# Shaping a nanobody against DNA polymerase III subunit beta

The surface this nanobody covers is a short helix and its neighboring loops and strand, where hydrophobic side chains lie among charged ones. It belongs to a Sphingomonadales protein annotated as DNA polymerase III subunit beta, possibly a single domain of it.

Target sequence: MDTQTVISRLRKNKRQLRAAGLREISLFGSTATGKQSDTSDVDLAVRLDDVANLDLFRFAALTEKVRHLLGTPVDIVVEPARNPRIQEQINRDRLRVF

Starting nanobody: QVQLQESGGGLVQAGGSLTLSCAVSGLTFSTYSMGWFRQAPGKEREFVAAISSSDGSTYYTDSVKGRFTISRDNAKNTVFLQMNSLKPEDTAVYYCAADNSRDYYESGGRVEADYWGQGTQVTVSS

Co-folded model of the target and the binder:
């Protein structure tokens, strides 16, 4: 999926995403650098309003909402990432959406 | 040993209702978040609903919101899915899942709950 299409769809749904607890959302990886293939997942880094109540199923629900809004597979990383190599990639490639 | 046993599936006409149950044994139920997933033929397993162990918050996929209700009874170690206004598109095998992990948001991983049930078939006829 084209980078600007991803940004547009996320921004169009900002109120719904904020209501779901997404404070900030950024692209990273191949979609952020414009090097995605047709089969690439869209990599997103997010900051949440309240990580204290996060569990696997809440994360699954969040991922499904974003996947539905974009109409394409997504991989979501909640910041701060535990893996420092992933956080470094996010910091390097980041394209902030909101 | 941990067991998750779904029940309550079956054949129902469109517009009808079913209640799924998942009886859980072999774990401290109150500390596990519980979820329901479904898999239609030829499709990947998809998230349906969940109820958090920490505060009882509920989450639903958009296609079932307003029609399905998840609940739990910690005294009976059971999670329920009340399904109302059923549509043929709801036809699937429904799986109960239990998870107590706190580190699953680190990378864009797939949902891999600690424990899964065997599934119960729900068929909604038009």
């Amino acid at each position: 999926m084209d980078t600007q299409t991803v940004i547009s769809r996320l921004r169009k749904n900002k109120r719904q995403l904020r209501a779901a607890g997404l404070r900030e959302i950024s692209l990273f990886g191949s979609t952020a650098t414009g090097k995605q293939s047709d089969t690439s997942d869209v990599d997103l880094a997010v900051r949440l309003d309240d990580v204290a109540n996060l569990d696997l199923f809440r994360f699954a629900a969040l991922t499904e909402k974003v996947r539905h809004l974009l109409g394409t597979p997504v991989d979501i990383v909640v910041e701060p990432a535990r893996n420092p190599r992933i956080q470094e990639q996010i910091n390097r490639d980041r394209l902030r959406v909101f | 040993q941990v067991q998750l046993q779904e029940s309550g599936g079956g054949l129902v006409q469109a517009g009808g209702s079913l209640t799924l149950s998942c009886a859980v044994s072999g774990l401290t139920f109150s500390t596990y978040s519980m979820g329901w997933f479904r898999q239609a033929p030829g499709k990947e397993r998809e998230f349906v609903a969940a109820i958090s162990s920490s505060d009882g918050s509920t989450y639903y996929t958009d296609s079932v919101k307003g029609r399905f209700t998840i609940s739990r009874d910690n005294a009976k170690n059971t999670v329920f899915l009340q399904m109302n206004s059923l549509k043929p598109e709801d036809t699937a095998v429904y799986y109960c899942a239990a998870d107590n992990s706190r580190d699953y948001y680190e990378s864009g991983g797939r949902v891999e709950a600690d424990y899964w049930g065997q599934g119960t078939q729900v068929t909604v006829s038009s």

All structures and effects described here come from computational prediction, not measurement. Residues are numbered sequentially along each chain, without an antibody numbering scheme. Mutations always belong to the binder, and each candidate builds on the best design so far.

## The helix face and the CDR3 edge

The first candidate combines S33->Y and Y59->N. In CDR1, S33 hydrogen-bonds to target D55 and touches target F57, while Y59 in CDR2 rests on target R58 and A61. With these mutations in place, predicted binding is weaker than for the starting design. No reliable pose emerges. Tyrosine may crowd target F57, or asparagine may cover too little of the helix.

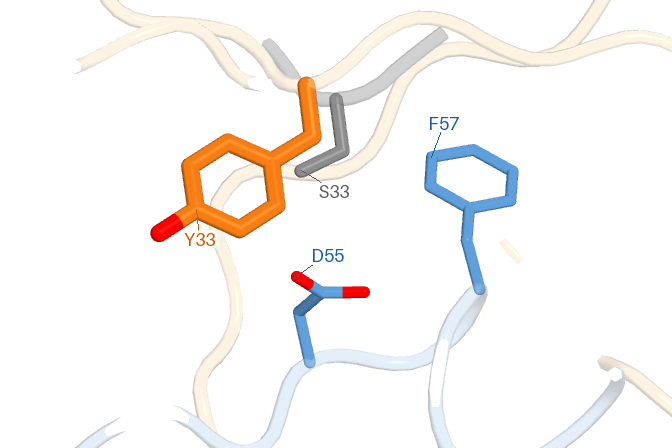
S33->Y beside target D55 and F57, with the old side chain gray, the new one orange and target residues blue. The close-ups each come from a single predicted structure, whose polar contacts are dashed; some don't hold up in repeat predictions, and the text doesn't count them.

Next, Y59->M accompanies two CDR3 mutations, D103->N and A113->M. Y59 covers the helix, D103 forms a salt bridge with target R82, and A113 touches target F57. From what the model says, the trio likely diminishes binding. Its placement is uncertain, so the contacts offer no explanation.

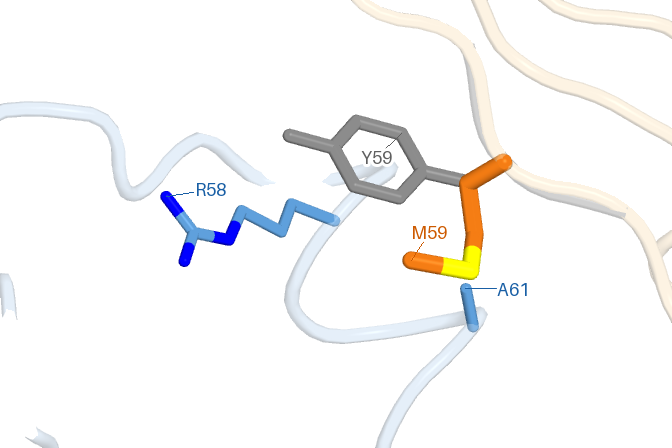
Y59->M, overlaid on the earlier pose, near target R58 and A61.

S53->R replaces a CDR2 serine that grazes target D55, and D103->E lengthens the partner of target R82. The predicted binding outlook is negative, with no dependable pose. Both new charges look complementary, but longer side chains may not suit the available space.

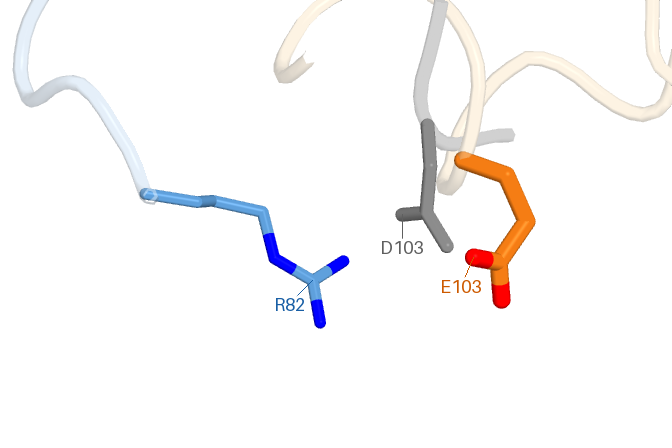
D103->E near target R82.

Another candidate carries M34->F, D55->L and Y105->I. M34 brushes target F57, binder D55 hydrogen-bonds to target N53, and Y105 lies against target L54 and V78. Against the best design so far, it likely loses on binding. The model cannot place it securely; losing either the hydrogen bond or the aromatic ring could contribute.

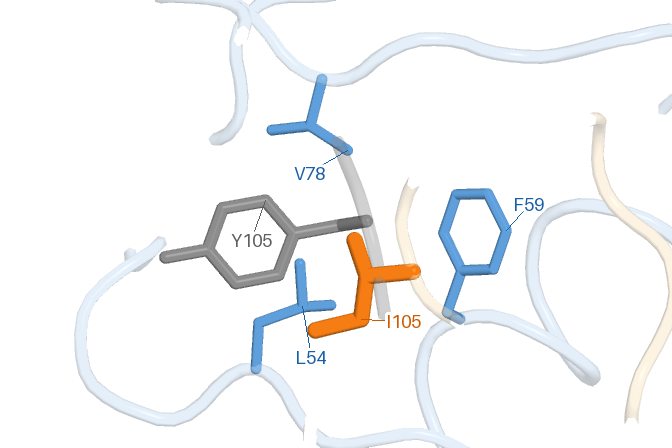
Y105->I among target L54, F59 and V78.

S52->I removes a CDR2 hydroxyl bonded to target D55. It comes with D103->N and A113->M, at the positions facing target R82 and F57. This combination is predicted to be favorable for binding and is carried forward.

The pose shifts. I52 meets target R58, N103 hydrogen-bonds to the backbone of target A52, and M113 spans target L56 and F57. Binder D55 trades target N53 for a salt bridge with target R58. Added hydrophobic contact plausibly outweighs the lost polar bonds. Since the same CDR3 mutations fared worse beside Y59->M, their value appears to depend on context.

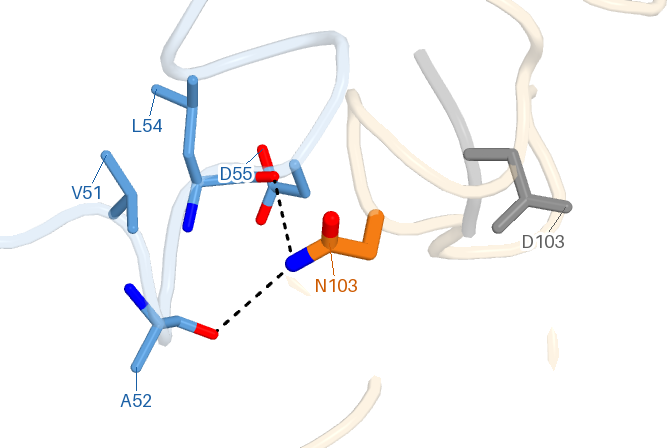
D103->N near target V51, A52, L54 and D55, with the earlier binder overlaid on the new pose.

## CDR3 and the hydrophobic patch

I52->L, R102->D and Y104->N follow. I52 touches target R58, and R102 skims target L54 through L56. Y104 nestles against target L54, F59 and V78, also making a backbone hydrogen bond with target L54. With these mutations, modelled binding is far weaker than for the best design so far, and no pose is convincing. A small polar amide is probably a poor substitute for a ring among hydrophobic neighbors.

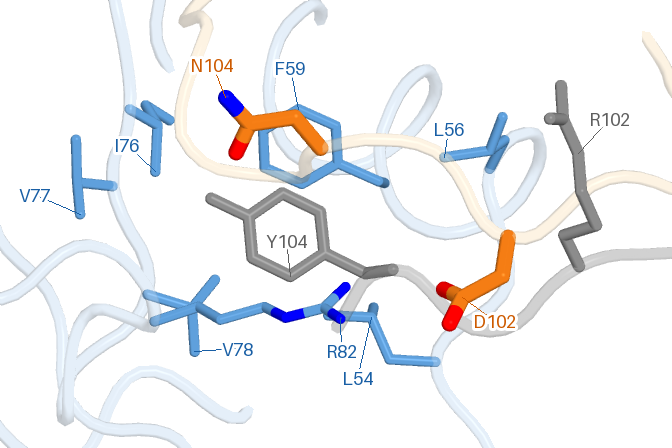
Y104->N and R102->D, overlaid on the earlier pose, near target L54, L56, F59 and V78.

Y59->M is now paired with E112->A. Y59 both contacts and hydrogen-bonds to target R58, whereas E112 only grazes target L56. The model suggests that the pair greatly diminishes binding. With the pose unresolved, the contacts cannot show which mutation is responsible.

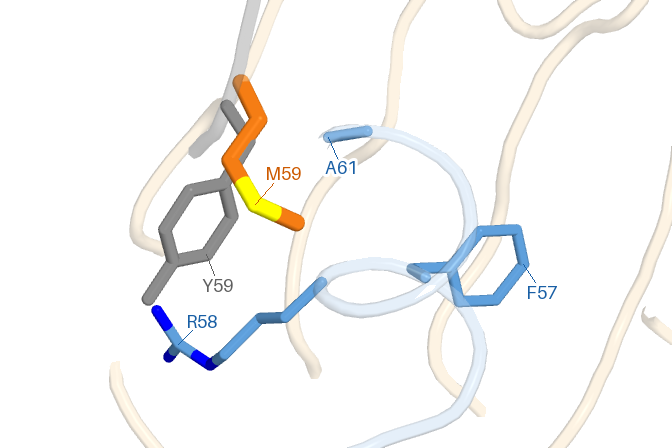
Y59->M near target F57, R58 and A61.

Y105->F and G108->W both alter CDR3. Y105 touches target V51 and V78 and hydrogen-bonds to the backbone of target V78 and E79; G108 just reaches target R82. The computed binding outlook is strongly negative, with no trustworthy placement. Phenylalanine lacks the hydroxyl that can bond to backbone, and tryptophan may obstruct a turn that glycine permits.

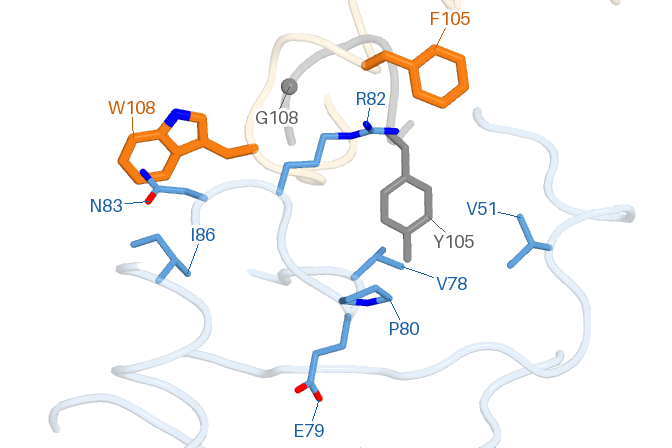
Y105->F and G108->W near target V51, V78, E79 and R82.

The next candidate has R102->S, Y104->W and E106->R. R102 lightly touches target L54 through L56, Y104 sits in the hydrophobic patch, and E106 has no steady partner. It is expected to lose heavily on binding to the best design so far, and finds no clear pose. Tryptophan may be too large for the patch, although the charge changes could also matter.

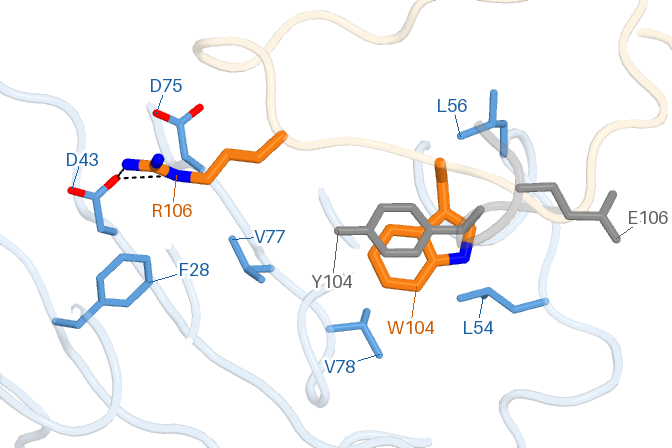
Y104->W and E106->R near target L54, L56, V77 and V78.

G108->S adds a side chain at the fringe of target R82, while M113->V shortens the residue spanning target L56 and F57. The pair is predicted to be highly unfavorable for binding, leaving the pose uncertain. Valine may lack the necessary reach, but this is also another loss of glycine at position 108.

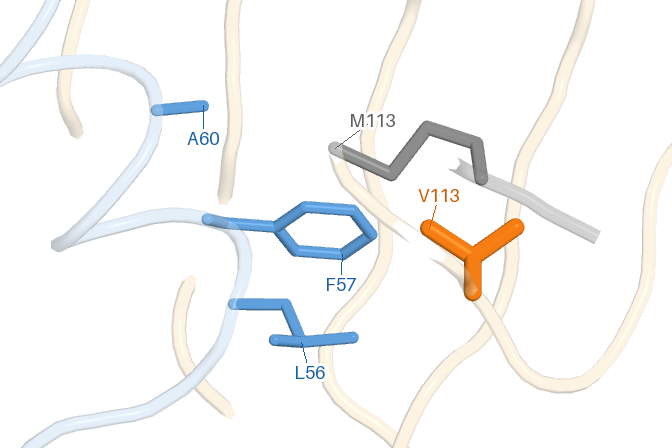
M113->V near target L56, F57 and A60.

## Around target L56, F57 and R58

S33->G, S101->D and V111->A come together. S33 touches target F57, S101 has no consistent contact, and V111 rests on target L56. With them in place, predicted binding is stronger than for the best design so far, and all three are kept.

A111 now meets target F59, G33 only brushes target F57, and D101 remains without a steady partner. I52 gains contact with target F57 as binder A97 loses its packing there. Smaller side chains may let the surfaces settle together, though no mutation is tested alone.

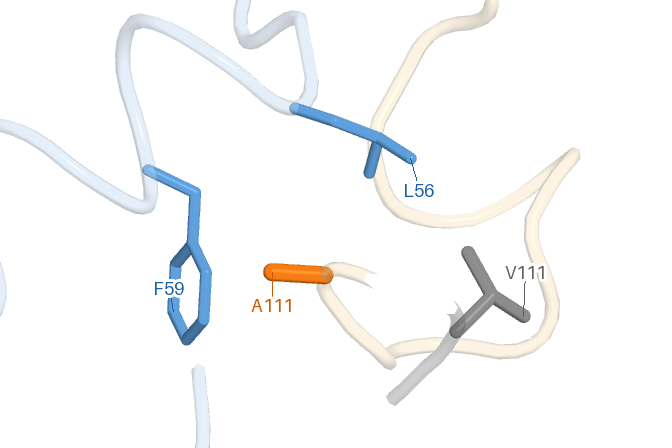
V111->A near target L56 and F59, with the earlier binder overlaid on the new pose.

A97->G, S107->T and R110->E all lie in CDR3. A97 grazes target F57, S107 sits against target L56, and R110 lightly touches that same leucine. According to the model, they likely weaken binding sharply. No firm pose explains why, though added flexibility or the charge reversal could disturb the loop.

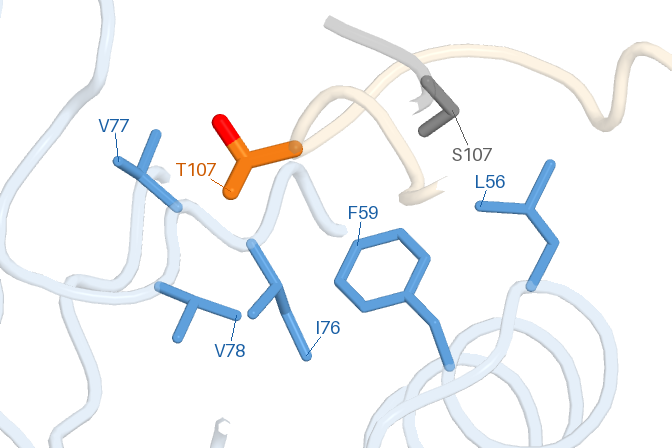
S107->T, overlaid on the earlier pose, near target L56, F59 and V78.

Y59->M and S107->T are then combined, changing the residue hydrogen-bonded to target R58 and the one against target L56. The predicted binding outlook is positive, and this becomes the best design so far.

M59 gives up the hydrogen bond but reaches both target F57 and R58. T107 stays on target L56, and Y104 gains a hydrogen bond to the backbone of target V78. Flexible methionine and threonine's extra methyl group plausibly suit this nonpolar surface. Both appear in earlier losing candidates, so those losses may reflect companion mutations or different surroundings.

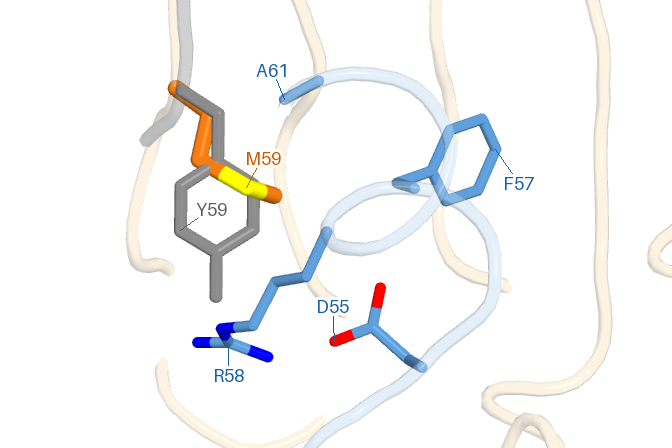
Y59->M near target D55, F57, R58 and A61.

A50->W, S57->Q and Y104->W each enlarge a contact residue. In CDR2, A50 touches target F57 and S57 hydrogen-bonds to target R58; Y104 occupies the patch by target V78. Against the best design so far, this candidate likely loses badly on binding. It has no credible pose, perhaps because closely fitted sites cannot absorb so much bulk.

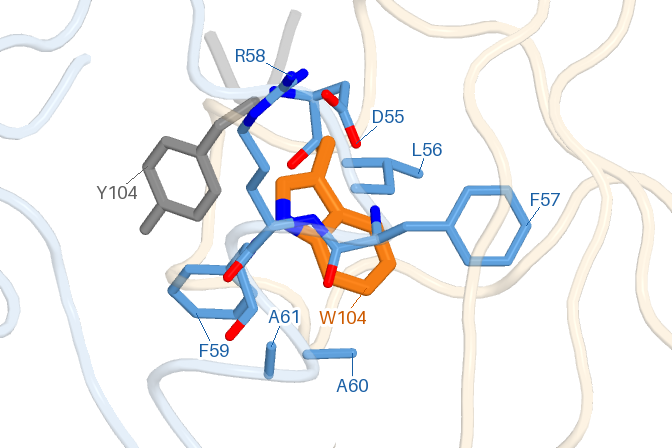
Y104->W, overlaid on the earlier pose, near target L56, F57, F59 and A60.

M34->F and I52->V change residues that respectively graze and pack against target F57. They accompany N103->V, where asparagine hydrogen-bonds to the backbone of target V51 and A52. The set is computed to be unfavorable for binding.

F34 still makes only slight contact, V52 retreats from target F57, and V103 touches target L54 without the hydrogen bonds. Framework residues E44 and E46 also lose their packing on target P73 and E64. The new hydrophobic contact apparently fails to repay these losses.

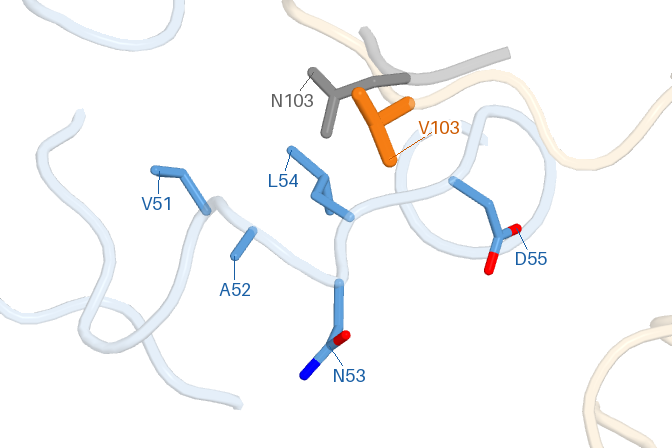
N103->V near target V51, A52 and L54.

G35->Y, S57->R and Y104->N replace a CDR1 glycine skimming target F57, the serine bonded to target R58, and the tyrosine against target L54, F59 and V78. With these mutations, modelled binding is far weaker than for the best design so far, and the pose is unreliable. Crowding, repulsion between arginines and an underfilled patch are all possible causes.

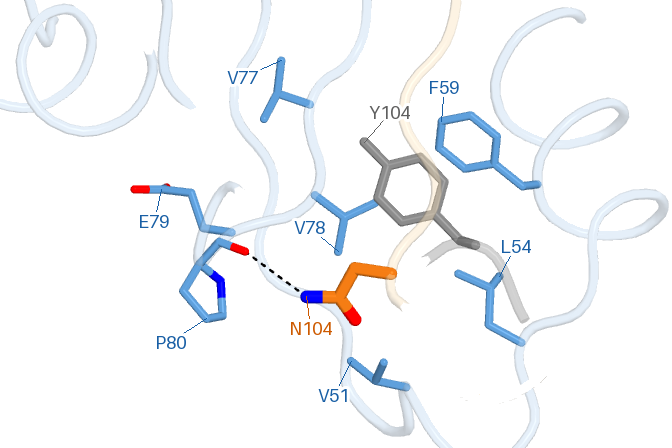
Y104->N near target L54, F59 and V78.

## The interface as a whole

The best design overall carries S33->G, S52->I, Y59->M, S101->D, D103->N, S107->T, V111->A and A113->M. Its predicted binding is far better than the starting design's, and its interface is modelled with confidence.

Final nanobody: QVQLQESGGGLVQAGGSLTLSCAVSGLTFSTYGMGWFRQAPGKEREFVAAIISSDGSTMYTDSVKGRFTISRDNAKNTVFLQMNSLKPEDTAVYYCAADNDRNYYETGGRAEMDYWGQGTQVTVSS

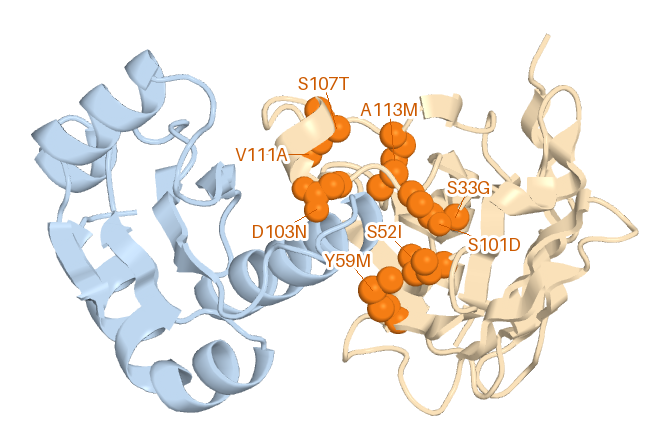
The final complex, with the target pale blue, the binder pale orange and side chains that differ from the start as orange spheres.

The predictions favor close hydrophobic cover of target L56 and F57. Binder I52, M59 and M113 supply reach, alongside F37, A50, D99 and T107, while small residues at positions 33 and 111 appear to leave useful room. Framework F47 covers the helix. Polar support comes from binder S57 with target R58, and from salt bridges joining binder D62 to target K65 and binder E46 to target R67.

In CDR3, the predictions favor tyrosine at position 104 against target L54, F59 and V78. They also favor side chains that can hydrogen-bond to exposed target backbone, namely N103 and Y105.

They argue against replacing either tyrosine or G108, shortening I52 or M113, and adding bulky rings around target F57. Because every candidate changes several residues, these preferences are inferences about combinations, and a mutation that disappoints in one setting may deserve a test in another.